# Reading a Charged and Greasy Surface: A Minibinder on a Heavy Metal Transporter Domain

## The starting design and its seat on the target

The target was a heavy metal transporter from a member of the Patescibacteria group, and the chain shown may be only one domain of it. Domains that handle heavy metals often hold the ion through a pair of cysteines.

Target sequence: MFNLLKKKQVGEQVTFTISGMHCVSCSMNIDGELEDLPGVVSAETSYAAGKSVVIFDSQKVSSEKIKSVIDSLGYTAVKSTSSSH

The binder was a 93-residue helical minibinder.

Starting design: SREEIRRFMEVMLRVLERIAKRESSRKVARFARYLEEMIENEEDSEDAVEEFLRTFKRRMSGRIAREFAREMRDHFSEVSPRLARLFRRVLFQ

Co-folded model of the target and the binder:
């Protein structure tokens, strides 16, 4: 029972495939904007992989909000349907 | 020139890698990775460097930012004065 409680305390993970990044500075900007959102614990975007992995507190922010922030920066974020890195 | 900028980025990469190891900092290591990708993808413009530096300063603790600035100062004679001034403008404020 207690082993399962850490799942909610660690935060949720979401992975996006990102289209429209032209440069590595794009990935830095995405990470910075996401980490400024209340509830986002960390964001790691790889330009080379075209992916963003975000750890967040679902009680403070939703994956839909995270997607909307990425989209507002001029990219297209598509939530991965399966686990990814 | 782009060659001067690329050389400046390579100096920054070496310094960030040393700091990441010394501090055991995953966050500094992440910034070294951004910079390495910038070099590999030929994102070697002054605007790209400035954006990198401003992002680094915003995201890093003041102590880490001072370590980076201090170590980079030792290399200012190896880089163009213009790029050294850009660095000071961003990191020394």

Every structure and every binding outcome described here came from a prediction model; nothing was measured at the bench.

The starting design laid its second and third helices, and the loop between them, against the target. On helix 2, binder Tyr34 packed on target Val24 and Met28 and hydrogen-bonded to Asp31, while Glu37 and Met38 also lay against Val24. Arg30 paired with target Glu44 and reached the backbone of Thr45, and Asn41 rested on Tyr47. In the loop, Glu43 packed on Cys23 and Val24 and hydrogen-bonded to the backbone of Val24 and Ser25. On helix 3, Glu51 hydrogen-bonded to Asn29, Phe52 covered Met28, and Arg59 formed a salt bridge with Glu35 while packing on Asp31 and Gly32. The target therefore offered a greasy patch bordered by acidic side chains and exposed backbone.

## Helix 2, the loop after it, and the surface of helix 1

The first mutant evaluated combined Y34P and E37H on helix 2 with E43N in the loop. It was predicted to bind far more weakly than the starting design, which remained the running best. All three original residues had touched the target around Val24, and the model could not place any of their replacements reliably. Proline is a poor fit within a helix, so Y34P may have disturbed helix 2 itself, although the three substitutions cannot be separated.

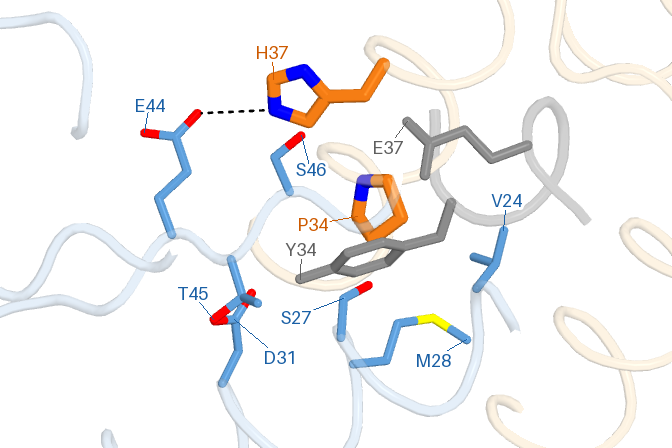
Y34P and E37H beside target Val24, Met28, Asp31 and Ser46, with the old side chains in gray, the new ones in orange and the target's residues in blue. These views use one predicted model apiece and draw its polar contacts as dashes; the description keeps to bonds found in a majority of the models.

The next mutant carried K21R on helix 1, S24E and S25D in the loop before helix 2, and D47S at helix 3. In silico, its affinity improved over the running best, and all four substitutions were carried forward. None of these positions held a steady contact with the target before or after. What changed was Arg30, whose salt bridge moved from target Glu44 to Glu35 and whose backbone hydrogen bond moved from Thr45 to Ala43. The contacts do not show how the four substitutions produced that shift, and none can be credited alone.

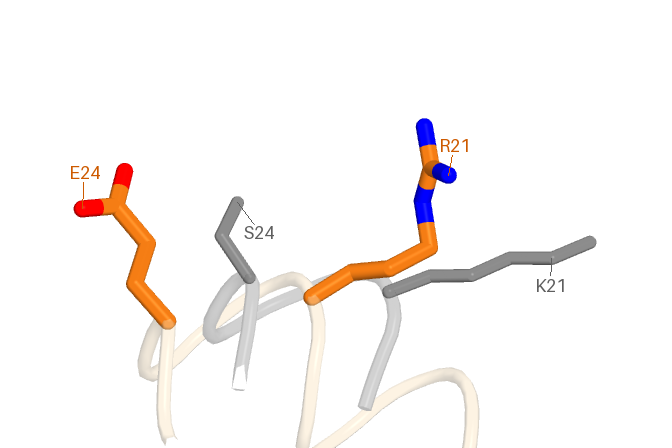
S24E and K21R on the binder, with no target residue close enough to be drawn.

E37Y, E43R, F52W and T55Q were then introduced together, across helix 2, the loop and helix 3. The model flagged this mutant as probably much looser than the running best, and it was set aside. In the running best, Glu37 hydrogen-bonded to target Ser46 and to the backbone of Tyr47, Glu43 did the same with the backbone of Val24, and Phe52 and Thr55 both packed on Met28. None of the four new side chains found a dependable position. Two of them were larger aromatics, which may have been too bulky for the space available, but the mutant does not show which substitution did the harm.

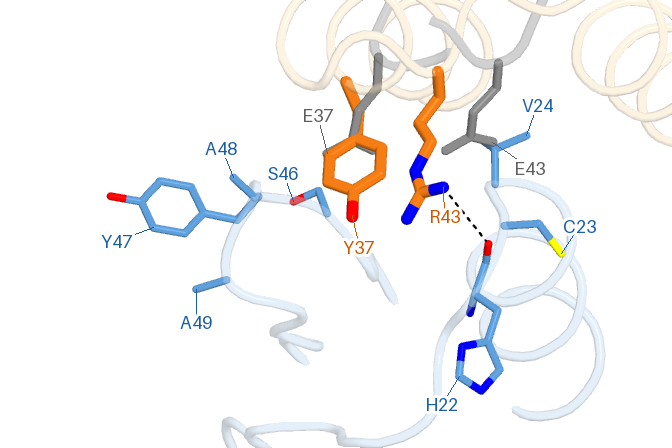
E37Y and E43R near target Cys23, Val24, Ser46, Tyr47 and Ala48.

L13K was a single substitution on helix 1, at a position without a steady target contact. The mutant's predicted affinity for the target increased, and Lys13 was carried forward. The lysine made no steady contact either. Across the interface, however, Arg59 gained a hydrogen bond to the backbone of target Gly32 and a salt bridge with Asp36. Those added polar contacts may account for part of the gain, though the contacts do not explain how a change at position 13 brought them about.

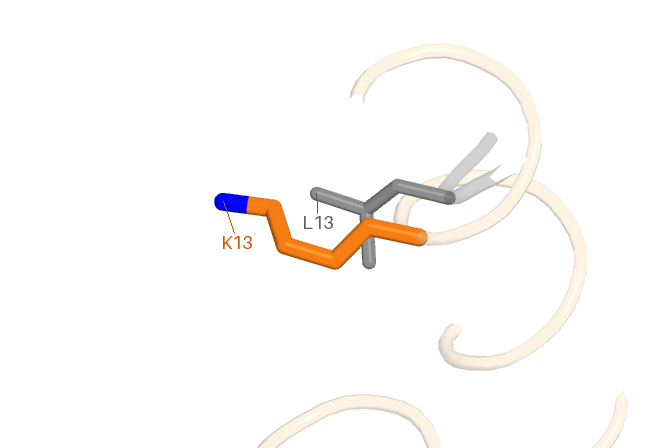
L13K on helix 1, with no target residue close enough to be drawn.

## Positions 37, 34 and 51

E37L tested helix 2 at a single point, exchanging a charged side chain for a greasy one of moderate size. In the model it behaved as a badly compromised binder, and Glu37 was kept. The glutamate had hydrogen-bonded to target Ser46 and to the backbone of Tyr47; the leucine packed on Val24 instead. Nearby, Arg30 no longer packed on Glu44, nor Asn41 on Tyr47, and Arg59 lost its hydrogen bond to Gly32. Leucine cannot form side-chain hydrogen bonds, so the likely reason is that its new greasy contact did not repay the polar ones it gave up.

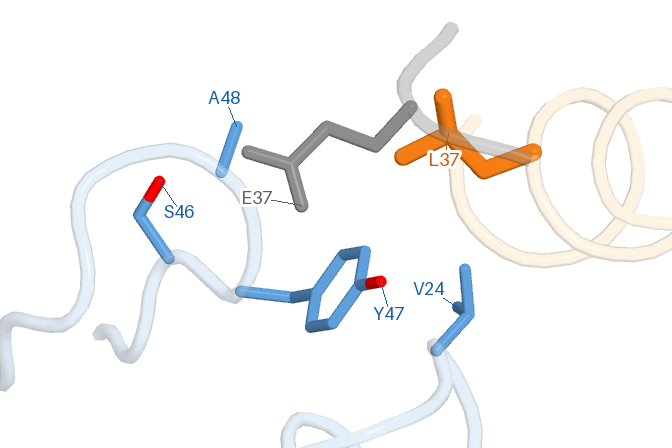
E37L beside target Val24, Ser46, Tyr47 and Ala48.

Y34N, also on helix 2, was evaluated alone. This binder was predicted to bind far more weakly than the running best, which stayed unchanged. Asn34 still packed on target Val24 and Met28, and Phe31 of the binder even gained a contact with Met28, but the hydrogen bond to Asp31 was gone. Asparagine is polar but much smaller than tyrosine, and probably could not both cover the greasy patch well and reach the aspartate.

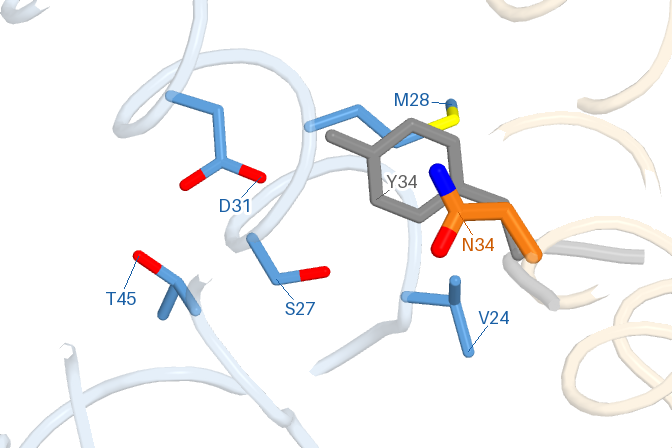
Y34N near target Val24, Ser27, Met28 and Asp31.

E51H changed one residue on helix 3. In silico, the mutant's affinity declined relative to the running best, a plain loss, and Glu51 was retained. On paper the histidine looked well placed: it kept the packing on target Ser25 and added a hydrogen bond to Asn29. The contacts therefore do not explain the result, a reminder that one more hydrogen bond does not guarantee a better prediction.

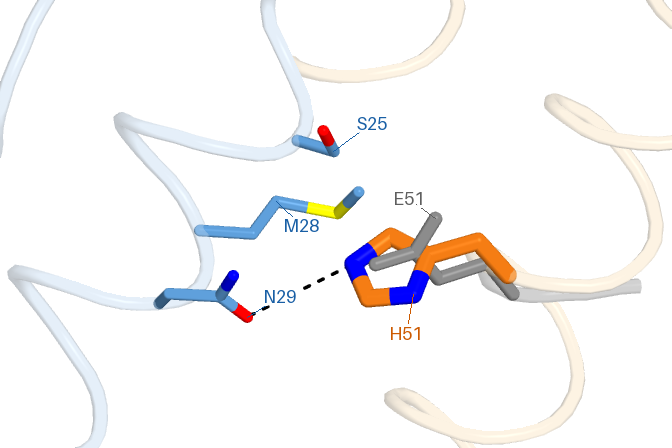
E51H beside target Ser25, Met28 and Asn29.

Y34I returned to position 34 with a branched, greasy side chain. The model rated it as probably much looser than the running best, and Tyr34 stayed. Tyrosine had joined packing on Val24 and Met28 to a hydrogen bond with Asp31; the isoleucine could not be placed with any confidence. Taken with Y34N, this suggests that neither polarity nor greasiness alone was enough, and that the site favored a large aromatic ring with a polar end.

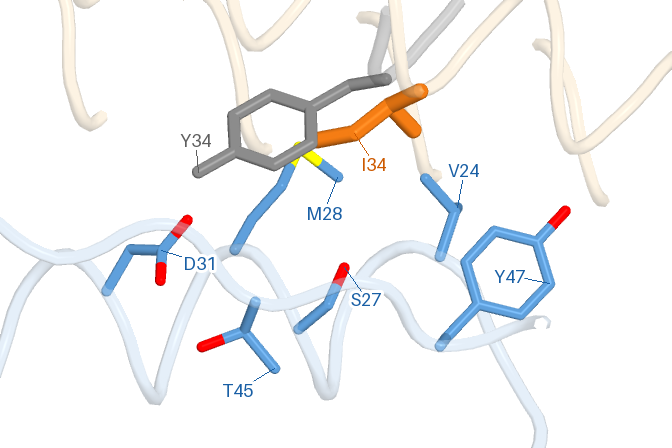
Y34I near target Val24, Met28, Asp31 and Tyr47.

## The loop at position 43 and the face of helix 3

E3R on helix 1, E43M in the loop and E51A on helix 3 were combined next. The mutant's predicted affinity for the target decreased sharply, and none of the three was kept. Position 3 had no steady contact in either form. Met43 still packed on target Cys23 and Val24 and added Tyr47, but it gave up Glu43's hydrogen bond to the backbone of Val24. Ala51 made only a light contact with Ser25 and Met28. The lost hydrogen bond is a plausible contributor, but the combination leaves the blame undivided.

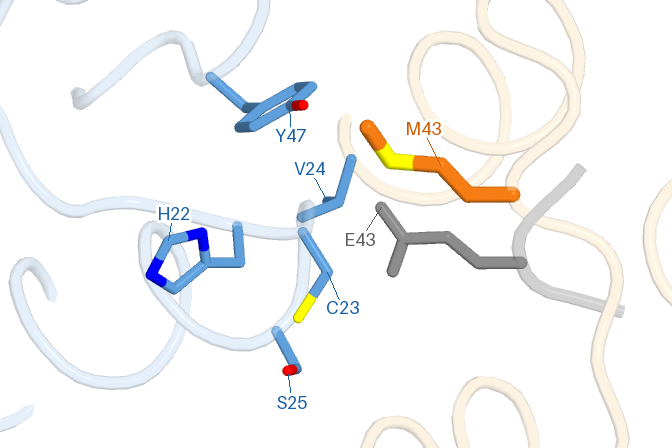
E43M beside target Cys23, Val24, Ser25 and Tyr47.

I5V on helix 1, F31Y on helix 2 and E51V on helix 3 made up the following mutant. It behaved in the model as an improved binder, and all three substitutions were carried forward. Position 5 had no steady target contact before or after. Tyr31 came within light reach of target Met28, and Val51 exchanged Glu51's packing on Ser25 for a slight touch on both Ser25 and Met28. Such small changes do not clearly explain the gain, nor do they show which substitution mattered.

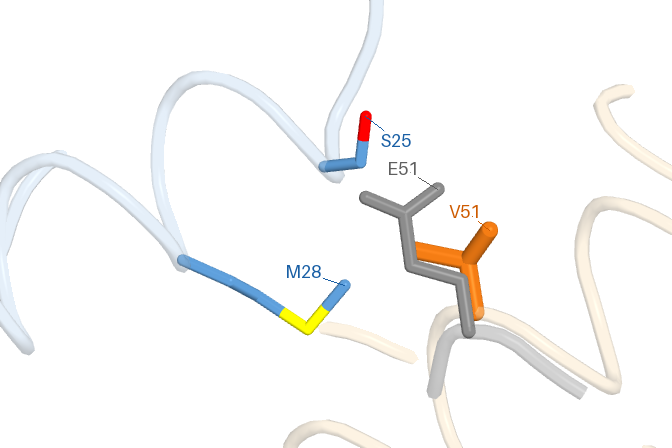
E51V near target Ser25 and Met28.

K27E and R33I on helix 2 were evaluated with F52L and R59F on helix 3. This binder was predicted to bind far more weakly than the running best, which was left as it was. Lys27 had paired with target Glu35, Arg33 with Glu44, and Arg59 with both Glu35 and Asp36; every one of those salt bridges disappeared. Phe59 packed on Asn29 and Gly32 instead, while Leu52 still covered Met28. Removing positive charge opposite an acidic surface is the likeliest common reason, although the share of each substitution is unknown.

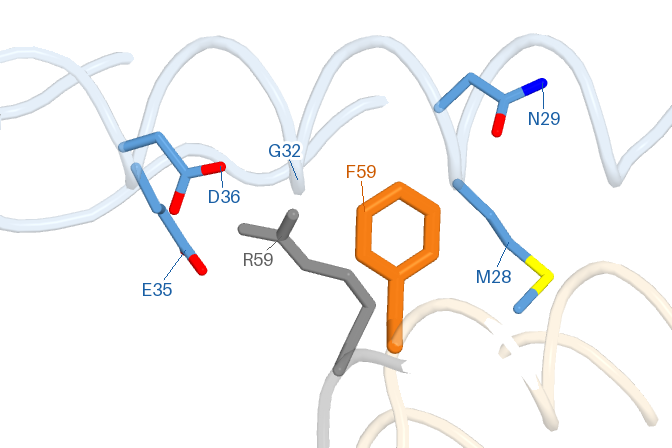
R59F beside target Met28, Asn29, Gly32, Glu35 and Asp36.

G62A was a single, small substitution on helix 4, away from any steady target contact. In silico, the mutant's affinity was on par with the running best, and Gly62 was kept. The alanine touched nothing on the target either, which fits the absence of a clear effect.

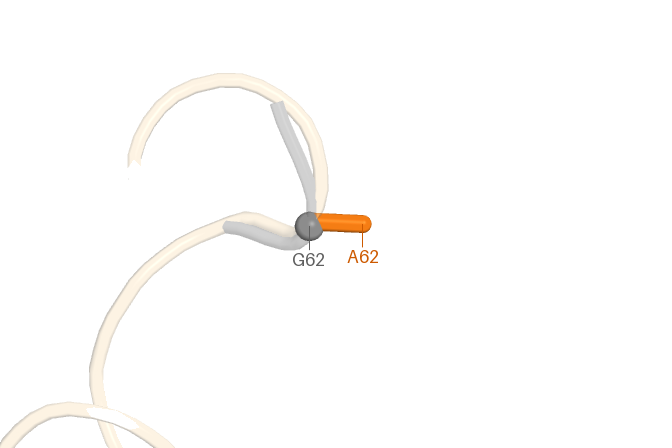
G62A on helix 4, with no target residue close enough to be drawn.

## Helix 2, the loop and helix 3 in combination

R26W and N41V, near opposite ends of helix 2, were joined by E43V in the loop. The mutant was flagged as probably much looser than the running best, and it was not carried forward. Arg26 had packed on target Lys7 and hydrogen-bonded to its backbone; Trp26 lay on Leu5 and Ser42 instead. Val41 still packed on Tyr47, as Asn41 had, but Val43 lost all steady contact. The loss of polar contacts at both 26 and 43 may have contributed, without showing which weighed more.

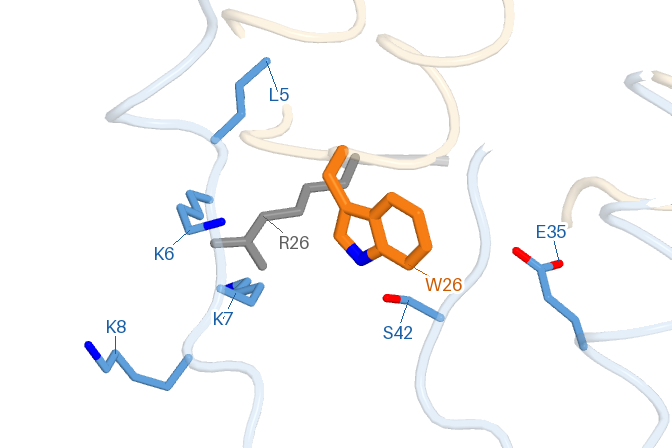
R26W near target Leu5, Lys7, Glu35 and Ser42.

N41Y, E43I and V51D were placed on helix 2, the loop and helix 3. The mutant's predicted affinity for the target decreased, by a plain rather than a large margin, and the running best stood. Tyr41 moved from target Tyr47 to Ala48. Ile43 packed on Val24 and Tyr47 but lacked the hydrogen bond to Val24's backbone, and Asp51 only grazed Ser25. Arg59 also traded its hydrogen bond at Gly32 for a salt bridge with Glu33. Once more a greasy residue at 43 could not replace the glutamate's polar contact, a possible but unproven reason.

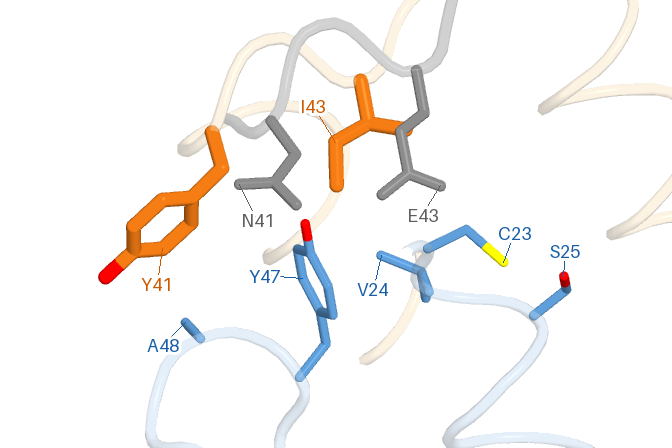
E43I and N41Y beside target Cys23, Val24, Tyr47 and Ala48.

K27Y on helix 2, E43A in the loop, and F52I and R59F on helix 3 formed another mutant. In the model it behaved as a severely compromised binder, and all four were dropped. The binder shifted on the target. Tyr27 only skimmed Glu35, Ala43 only skimmed Tyr47, and Ile52 moved from Met28 to Val24. Phe59 packed on Met28 and Asn29 but formed no salt bridge. The loss of positive charge at 27 and 59 is again a reasonable partial explanation.

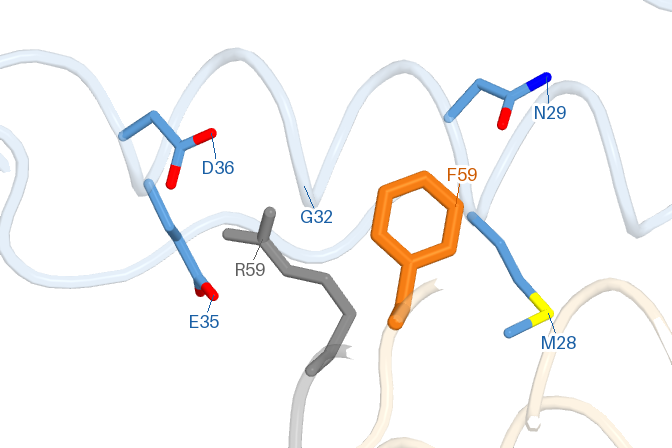
R59F near target Met28, Asn29, Gly32, Glu35 and Asp36.

R30I, E37R and M38Q on helix 2 were evaluated with R59P on helix 3. This binder was predicted to bind far more weakly than the running best, which was again retained. Arg30 had bridged target Asp31 and Glu35, Glu37 had held Ser46 and the backbone of Tyr47, Met38 had packed on Val24, and Arg59 had paired with Glu35 and Asp36. None of the replacements could be positioned with confidence. The loss of two arginines facing acidic residues probably mattered, but the effects cannot be divided.

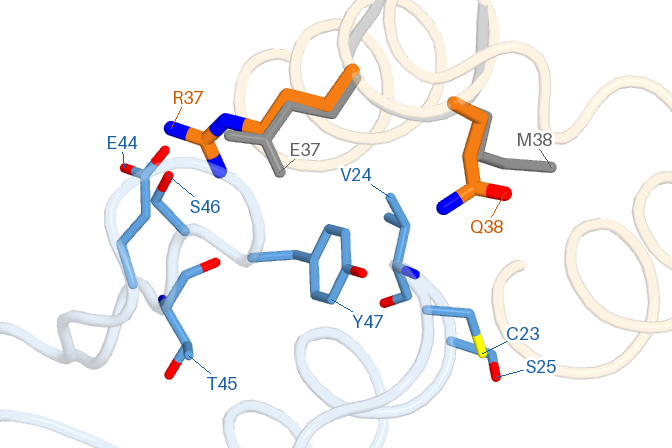
E37R and M38Q, laid onto the earlier design's pose, beside target Val24, Glu44, Ser46 and Tyr47.

## The final complex

The best design overall was the one completed by I5V, F31Y and E51V, on top of L13K and the earlier K21R, S24E, S25D and D47S. It was predicted to bind far more strongly than the starting design.

Final design: SREEVRRFMEVMKRVLERIARREEDRKVARYARYLEEMIENEEDSESAVEVFLRTFKRRMSGRIAREFAREMRDHFSEVSPRLARLFRRVLFQ

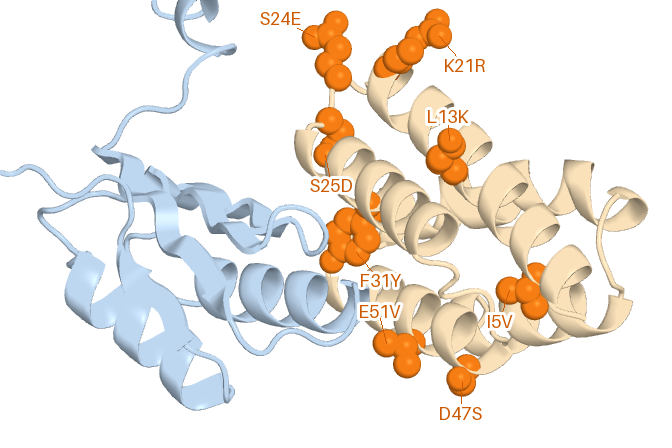
The whole final complex, with the target in pale blue, the binder in pale orange and the side chains that differ from the start shown as orange spheres.

## What this target wants from a binder

The predictions favored a binder that answers both characters of this surface. Around target Val24 and Met28 it called for greasy cover, supplied by Tyr34, Met38, Phe52 and Thr55. Tyr34 had the clearest support: asparagine and isoleucine each failed alone, so an aromatic ring that can also hydrogen-bond to Asp31 appears to be preferred. The case for the other three rests on their contacts and on combined mutants.

Around target Asp31, Glu35, Asp36 and Glu44, the predictions favored positive charge, carried by Lys27, Arg30, Arg33 and Arg59. Every mutant that removed any of these charges fared far worse, though always with several substitutions at once. Arg26 reached the backbone of target Lys7, and its only replacement, tryptophan, also came in a losing combination.

At the edge formed by Ser46 and Tyr47, position 37 favored glutamate. Leucine failed there alone, and histidine, tyrosine and arginine failed in company. Glu43 probably serves a similar purpose at the backbone of Val24, since every replacement tried, whether polar, charged or greasy, appeared in a weaker mutant, but none was tested alone. Asn41 beside Tyr47 remains less certain for the same reason.

Position 51 resists a simple rule: histidine alone was worse, while valine belonged to an improved combination. Several gains came with substitutions that never touched the target, so residues outside the interface deserve attention too. What the predictions advise against is trading a charged or hydrogen-bonding residue at the contact surface for a greasy one merely because it still packs.